User: Which surface of this bacterial NUDIX hydrolase does the minibinder cover?

Target: MAAGEPEVVAAGGILIRPGPAGPEVLVVHRPRYDDWSFPKGKQDPGETPEQTARREVGEETGITATLGPYLGVVRYRDHCDQPKVVHYWQMAPGPEPPVAPDDEVDRLLWCAPEAAARLLTYPHDRALLGRLEGHR

Starting binder: SEENQRIRVEIRQILIGLLELDAAIRRNMPAGSPLRAQLVAIVLALIDAARALLAAVPNDDGDDDDDRPRRRR

In silico complex, binder last:
């Protein structure tokens, strides 16, 4: 029974904006892993998952974003065999340009959802694109 | 190795260029145009190929904190 195994809680967001050729989503590159994903990070003590998502998106993208629809969870085991649960929200970005404020992320790209589907490294991130509301 | 990292940097630059090309096609060509749809399909296939190239080049040079999903079968 897996009930006694602690899950690492994380949260993040899919920032989506209108663009001249249709909606665009923000994807980040992490040079340490050479991967493409959505901004997310681990919950700090005392945070709700909503607070974590807002904080981590702000930290990783430099964008203050408004939480929209909850998109649910992604669950996986990492390379340390640690079970993780990641909560995701669709988010509306504020007006600021994306900035890579730390060394965790070095590129931030606004791209069409079809291009994001090809760019994203992990199948569970690609599946999140199908959960987005109000634009397709 | 340093050679693998150099190769991965070049592949990543190609991938970013393909994303910019996808955006340029979508922005500058009429929605619903059969030519636009054809060009987008080709660019998306090139993105798939660039991802496959990147996956083929080793990336594991001292990764001691790895929160990525496991990939073992």
């Amino acid at each position: 029974m897996a009930a006694g195994e602690p899950e690492v809680v994380a949260a993040g967001g899919i920032l989506i904006r209108p663009g001249p050729a249709g909606p665009e989503v923000l994807v980040v590159h992490r040079p340490r892993y050479d991967d493409w994903s959505f901004p997310k990070g681990k919950q700090d003590p005392g945070e709700t998952p909503e607070q974590t998502a807002r904080r981590e998106v702000g930290e990783e993208t430099g964008i203050t974003a408004t939480l929209g629809p909850y998109l649910g969870v992604v669950r996986y085991r990492d390379h340390c065999d640690q079970p993780k649960v990641v909560h995701y929200w669709q988010m509306a970005p504020g007006p600021e340009p994306p900035v890579a404020p730390d060394d965790e992320v070095d590129r931030l790209l606004w791209c069409a959802p079809e291009a994001a589907a090809r760019l994203l490294t992990y199948p569970h991130d690609r599946a999140l694109l199908g959960r987005l509301e109000g634009h397709r | 190795s340093e050679e693998n990292q150099r190769i991965r940097v070049e592949i990543r630059q190609i991938l970013i260029g393909l994303l910019e090309l996808d955006a340029a096609i979508r922005r500058n060509m009429p929605a619903g145009s059969p030519l636009r749809a054809q060009l987008v399909a080709i660019v998306l296939a090139l993105i798939d190929a660039a991802r496959a190239l990147l996956a083929a080049v080793p990336n594991d040079d001292g990764d001691d904190d790895d929160d990525r999903p496991r990939r073992r079968r």

Expert: Two binder helices lie across target W36, L109 and L119 and the charged target residues D34, E114 and R118. The binder's tail, acidic and then basic, runs past target R30, Y33 and H79. Every structure and verdict on binding here is computed, not measured.

User: What do R26Y and D48N do to the starting binder?

Expert: Predicted affinity falls sharply, and no reliable pose emerges. Binder R26 and D48 originally form salt bridges with target E114 and R118, respectively. Neutralizing both plausibly costs that attraction, though their effects can't be separated.

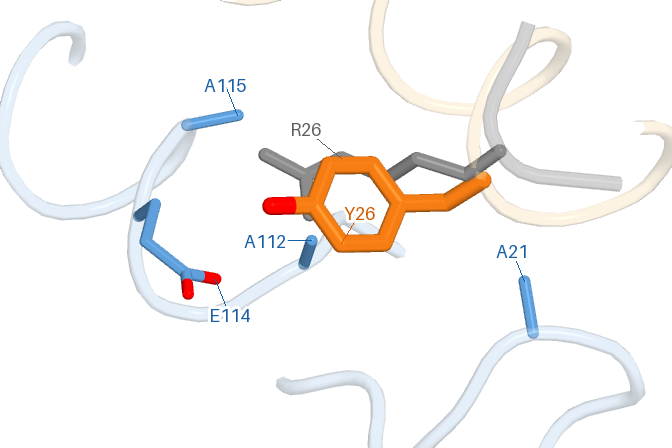
R26Y overlaid on the earlier pose near target A112 and E114, with the old side chain gray, the new orange and target residues blue. Throughout, dashed lines are the polar contacts of just the one model drawn; the text goes by what most predictions agree on, which may be fewer bonds.

User: What about R27W with R68D?

Expert: The design ranks worse than the start, and its placement is uncertain. Beforehand, binder R27 touches target P20, while binder R68 lies against target Y33 and Y122. A short aspartate may suit those rings poorly, but either substitution could be responsible.

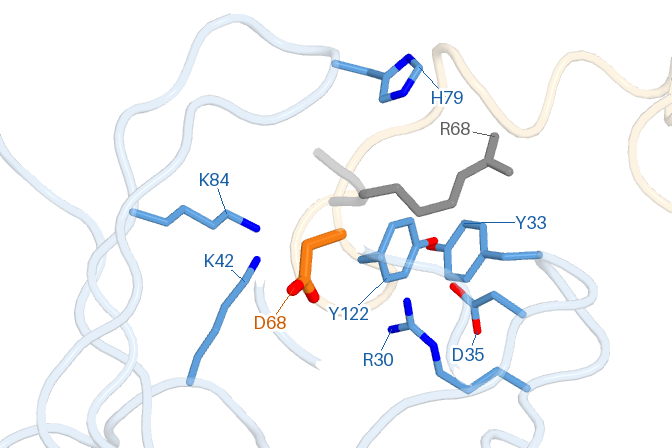
R68D overlaid on the earlier pose near target Y33, H79 and Y122.

User: And L44M, D48P, D64F and D67N?

Expert: Predicted binding is greatly reduced, with no dependable pose. The substitutions remove the charges pairing binder D48 with target R118 and binder D67 with target R30. Proline may also distort the second helix, where binder L44 meets target A115.

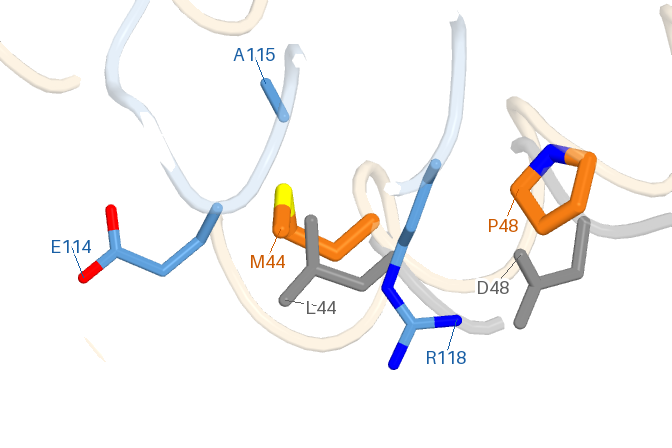
L44M and D48P beside target E114, A115 and R118.

User: How does I16T fare alone?

Expert: It is predicted to be harmful. Binder I16 nestles against target W36, R107 and L109. The variant can't be placed confidently, but smaller, more polar threonine probably covers that patch less well.

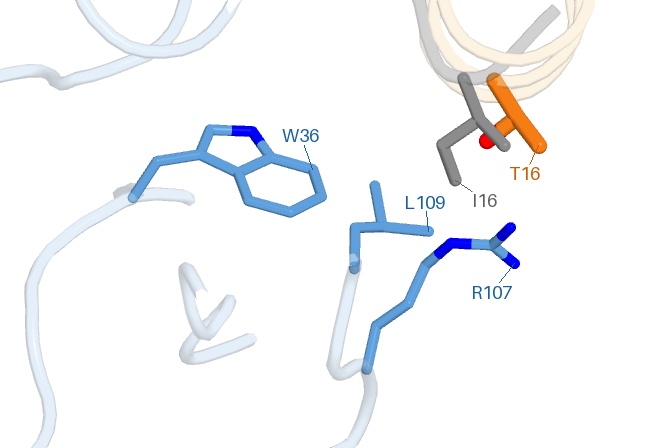
I16T beside target W36, R107 and L109.

User: What happens with R8Y, R36G, N59Y and R68V?

Expert: The design ranks far worse than the start, and its binding geometry is unresolved. Binder R8's salt bridge to target D34 becomes impossible, and valine lacks binder R68's reach across target Y33 and Y122. Both may matter, but neither is isolated.

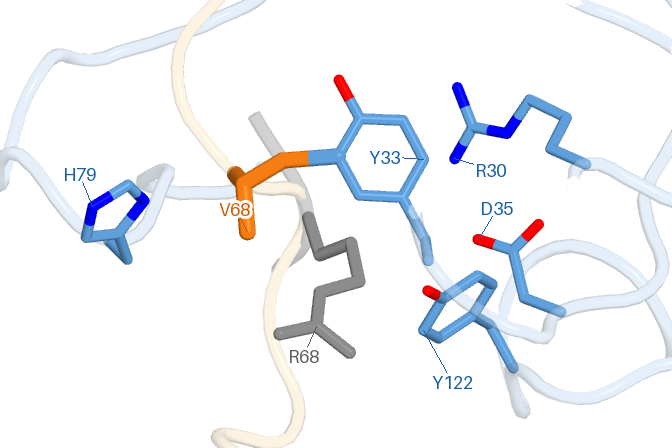
R68V beside target Y33, H79 and Y122.

User: And D48E alone?

Expert: Predicted affinity rises sharply, making this the running best. Both acids pack against target R118 and form a salt bridge with it. Glutamate's extra methylene may let the pair meet more comfortably and the helix settle. Elsewhere, binder I47 gains contact with target L119, and binder D67 pairs with target K40.

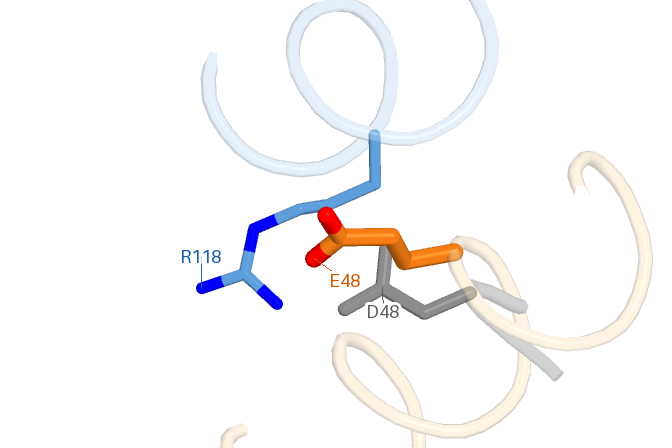
D48E beside target R118.

User: Building on that, what do E48A and D64N do?

Expert: Predicted affinity decreases greatly. Alanine still touches target R118 but cannot form the salt bridge. Binder D64 loses only a glancing contact with target C80, so the missing bridge is the likelier cause.

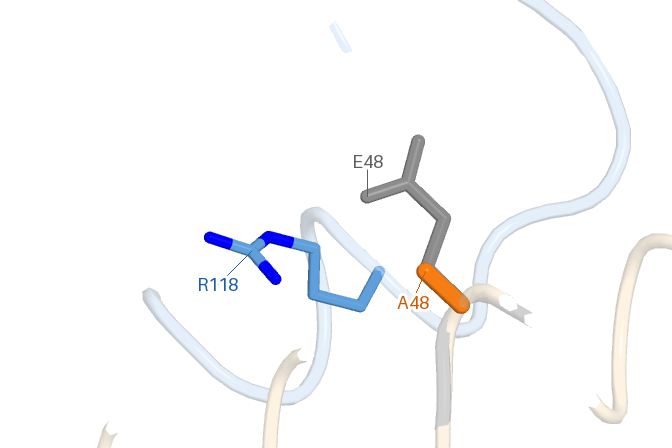
E48A beside target R118.

User: How about I16T with E48N?

Expert: This ranks far worse than the running best, without a trustworthy pose. Binder I16 and E48 previously rest against target R107 and R118, respectively. Losing the acid probably compounds the cost of threonine.

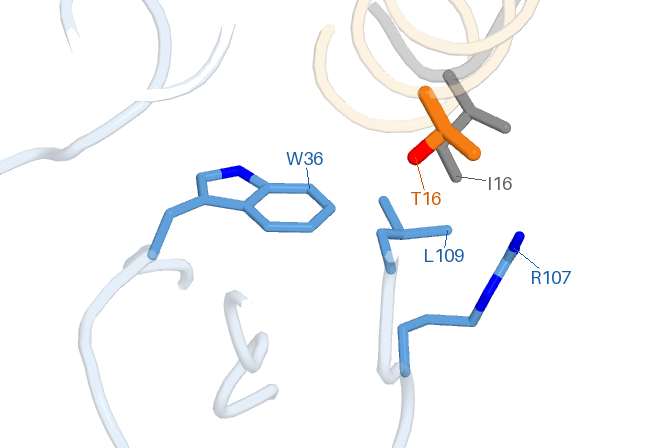
I16T overlaid on the earlier pose near target W36, R107 and L109.

User: What does I47M do in the second helix?

Expert: Predicted binding is reduced. Isoleucine contacts target R118 and L119, whereas methionine contacts target A115 and R118. Binder L19 also shifts from target L119 toward L109 and C111, and binder L44 loses its backbone hydrogen bond to target R118. The longer, flexible chain may disturb how the helices sit.

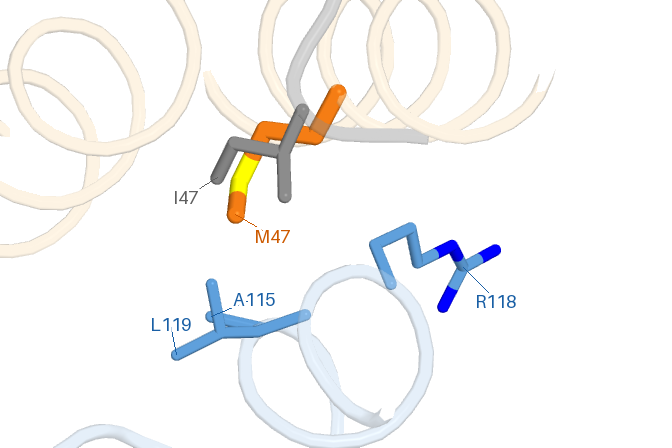
I47M beside target A115, R118 and L119.

User: And I16Q in the first helix?

Expert: It is predicted to be very harmful. Glutamine replaces packing against target R107 with a hydrogen bond, and binder R27 loses contact with target P20. Taken with threonine, this suggests that nonpolar bulk matters more here than a polar partner.

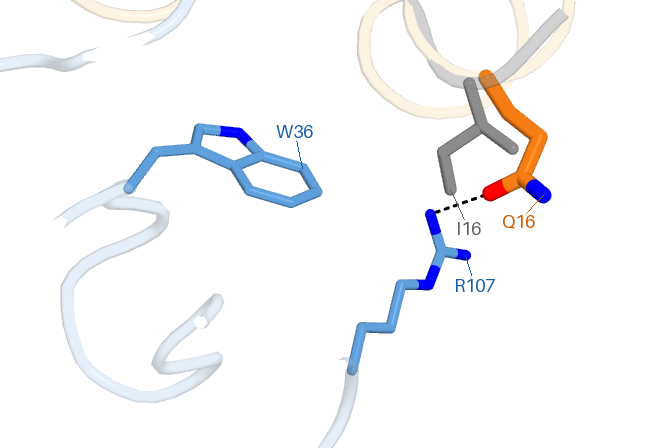
I16Q beside target W36 and R107.

User: What about R70Y in the tail?

Expert: Predicted binding is essentially unchanged, and the running best keeps arginine. Tyrosine gives up the salt bridge to target D81 but touches target H79 and removes a positive charge near target R77. These effects may cancel, while the backbone hydrogen bond with target R77 persists.

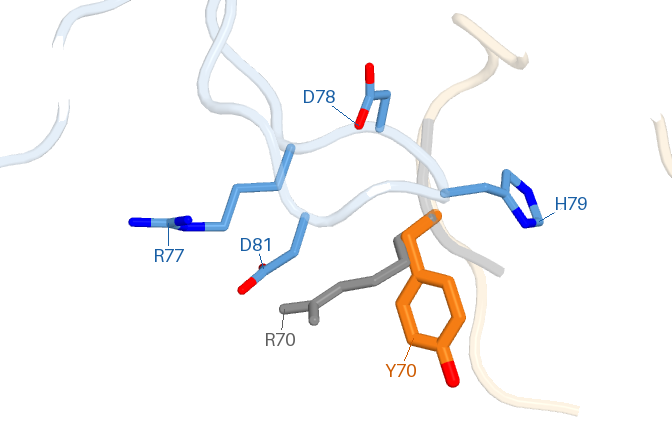
R70Y beside target R77, H79 and D81.

User: How do V9D, V40I, E48D and L54K fare together?

Expert: The design ranks worse. Binder K54 adds a salt bridge and a hydrogen bond to target D34, while binder positions 9 and 40 have little or no target contact. Shortening binder E48 again probably outweighs any gain, although its bridge to target R118 survives.

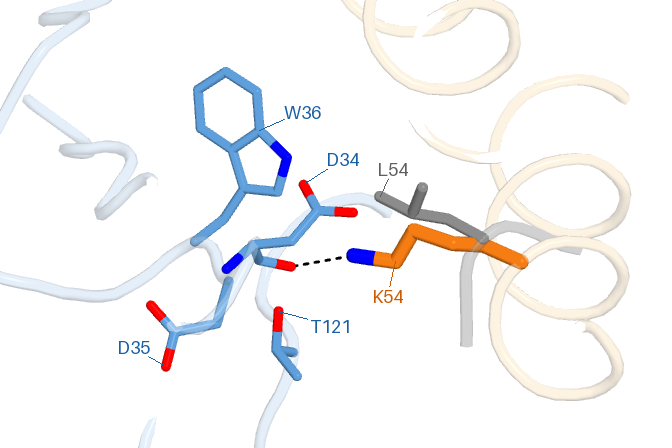
L54K beside target D34, D35 and W36.

User: What follows from R12P, D66S, D67R and R68M?

Expert: Predicted affinity falls steeply, leaving no credible pose. In the running best, binder R12 pairs with target D34, and binder D67 with target R30 and K40. Proline may disrupt the first helix, and arginine at 67 would face like charges.

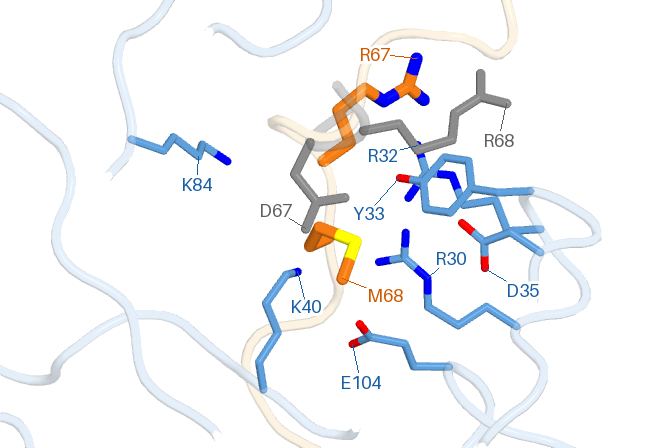
D67R and R68M overlaid on the earlier pose near target R30, Y33 and K40.

User: And R12T, E48K, D66G and D67N?

Expert: Together they are predicted to be very harmful. The new contacts are uncertain, but binder positions 12, 48 and 67 all lose the charges behind their salt bridges, and lysine could repel target R118.

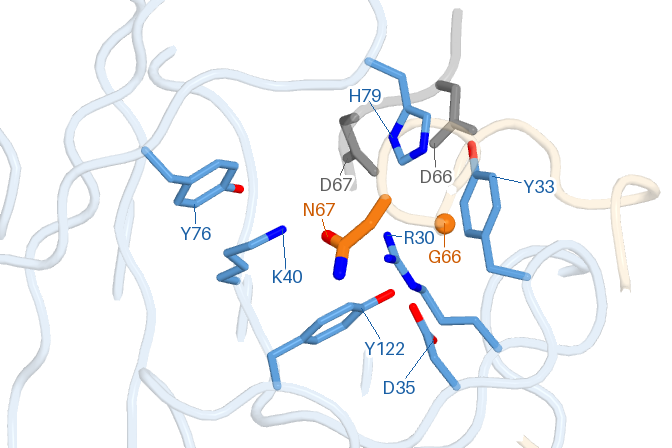
D67N and D66G overlaid on the earlier pose near target R30, Y33, K40 and H79.

User: What about L54H with D65G?

Expert: Predicted binding is improved, and both substitutions join the running best. Histidine keeps leucine's contact with target D34 and adds a hydrogen bond. Binder position 65 loses its backbone hydrogen bond to target Y33, while binder D66 leaves target Y33 and H79 to pair with target K42. The new hydrogen bond or a more flexible tail could explain the gain.

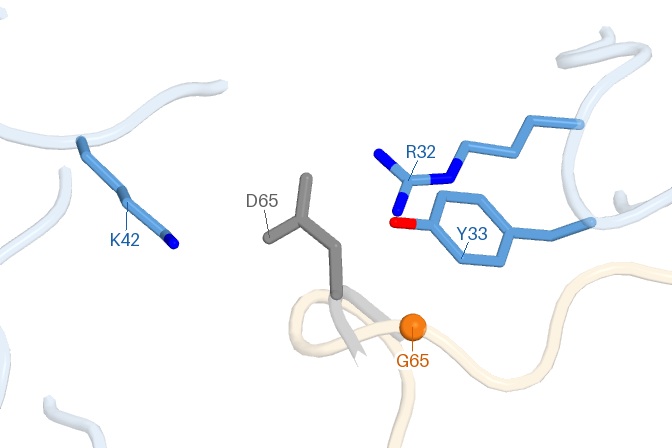
D65G beside target R32, Y33 and K42.

User: What do L15Q, L19V, A23G and I47L do from there?

Expert: Predicted affinity increases, so all four are kept. Binder Q15 retains contact with target L119 and adds a hydrogen bond to target W36. Binder V19 trades target L119 for L109, and binder L47 trades it for target A115. Binder position 23 still has no steady contact, while binder E20 gains a salt bridge to target R107. No substitution earns individual credit, and I47M's similar shift shows that the contacts at 47 alone don't explain the result.

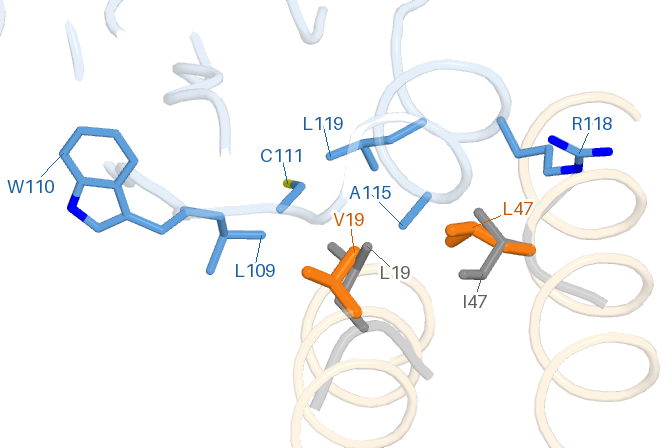
L19V and I47L beside target L109, C111, A115 and R118.

User: Which design ranks best overall?

Expert: That one, which ranks far better than the start and has a confidently predicted interface. It carries L15Q, L19V, A23G, I47L, D48E, L54H and D65G.

Final binder: SEENQRIRVEIRQIQIGLVELDGAIRRNMPAGSPLRAQLVAIVLALLEAARALHAAVPNDDGDDGDDRPRRRR

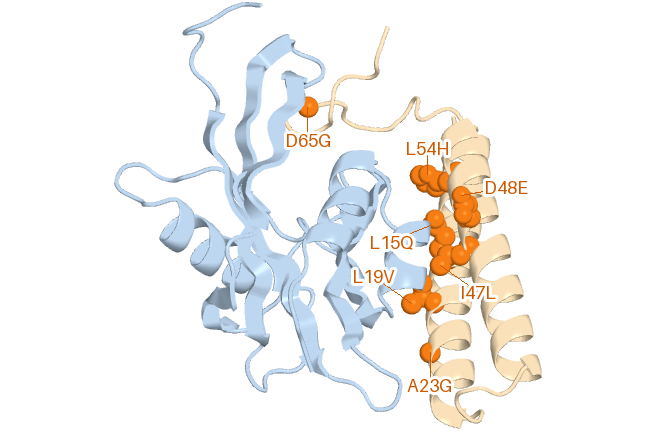
The final complex, with the target pale blue, the binder pale orange and side chains that differ from the start as orange spheres.

User: So what does this target want from a binder?

Expert: The predictions most clearly favor glutamate at binder position 48, facing target R118, and nonpolar isoleucine at binder position 16, against target W36, R107 and L109. With evidence only from combined substitutions, they also favor hydrogen-bonding side chains at binder positions 15 and 54 and branched nonpolar ones at 19 and 47.

Combined substitutions likewise support keeping binder R8 and R12 by target D34, binder R26 by target E114, binder D67 by target R30 and K40, and binder R68 against target Y33. Binder position 70 tolerates either arginine or tyrosine.

On the binder, the predictions argue against polar residues at 16, methionine at 47, and shortening, neutralizing or reversing the acid at 48. Proline within either helix is probably best avoided too.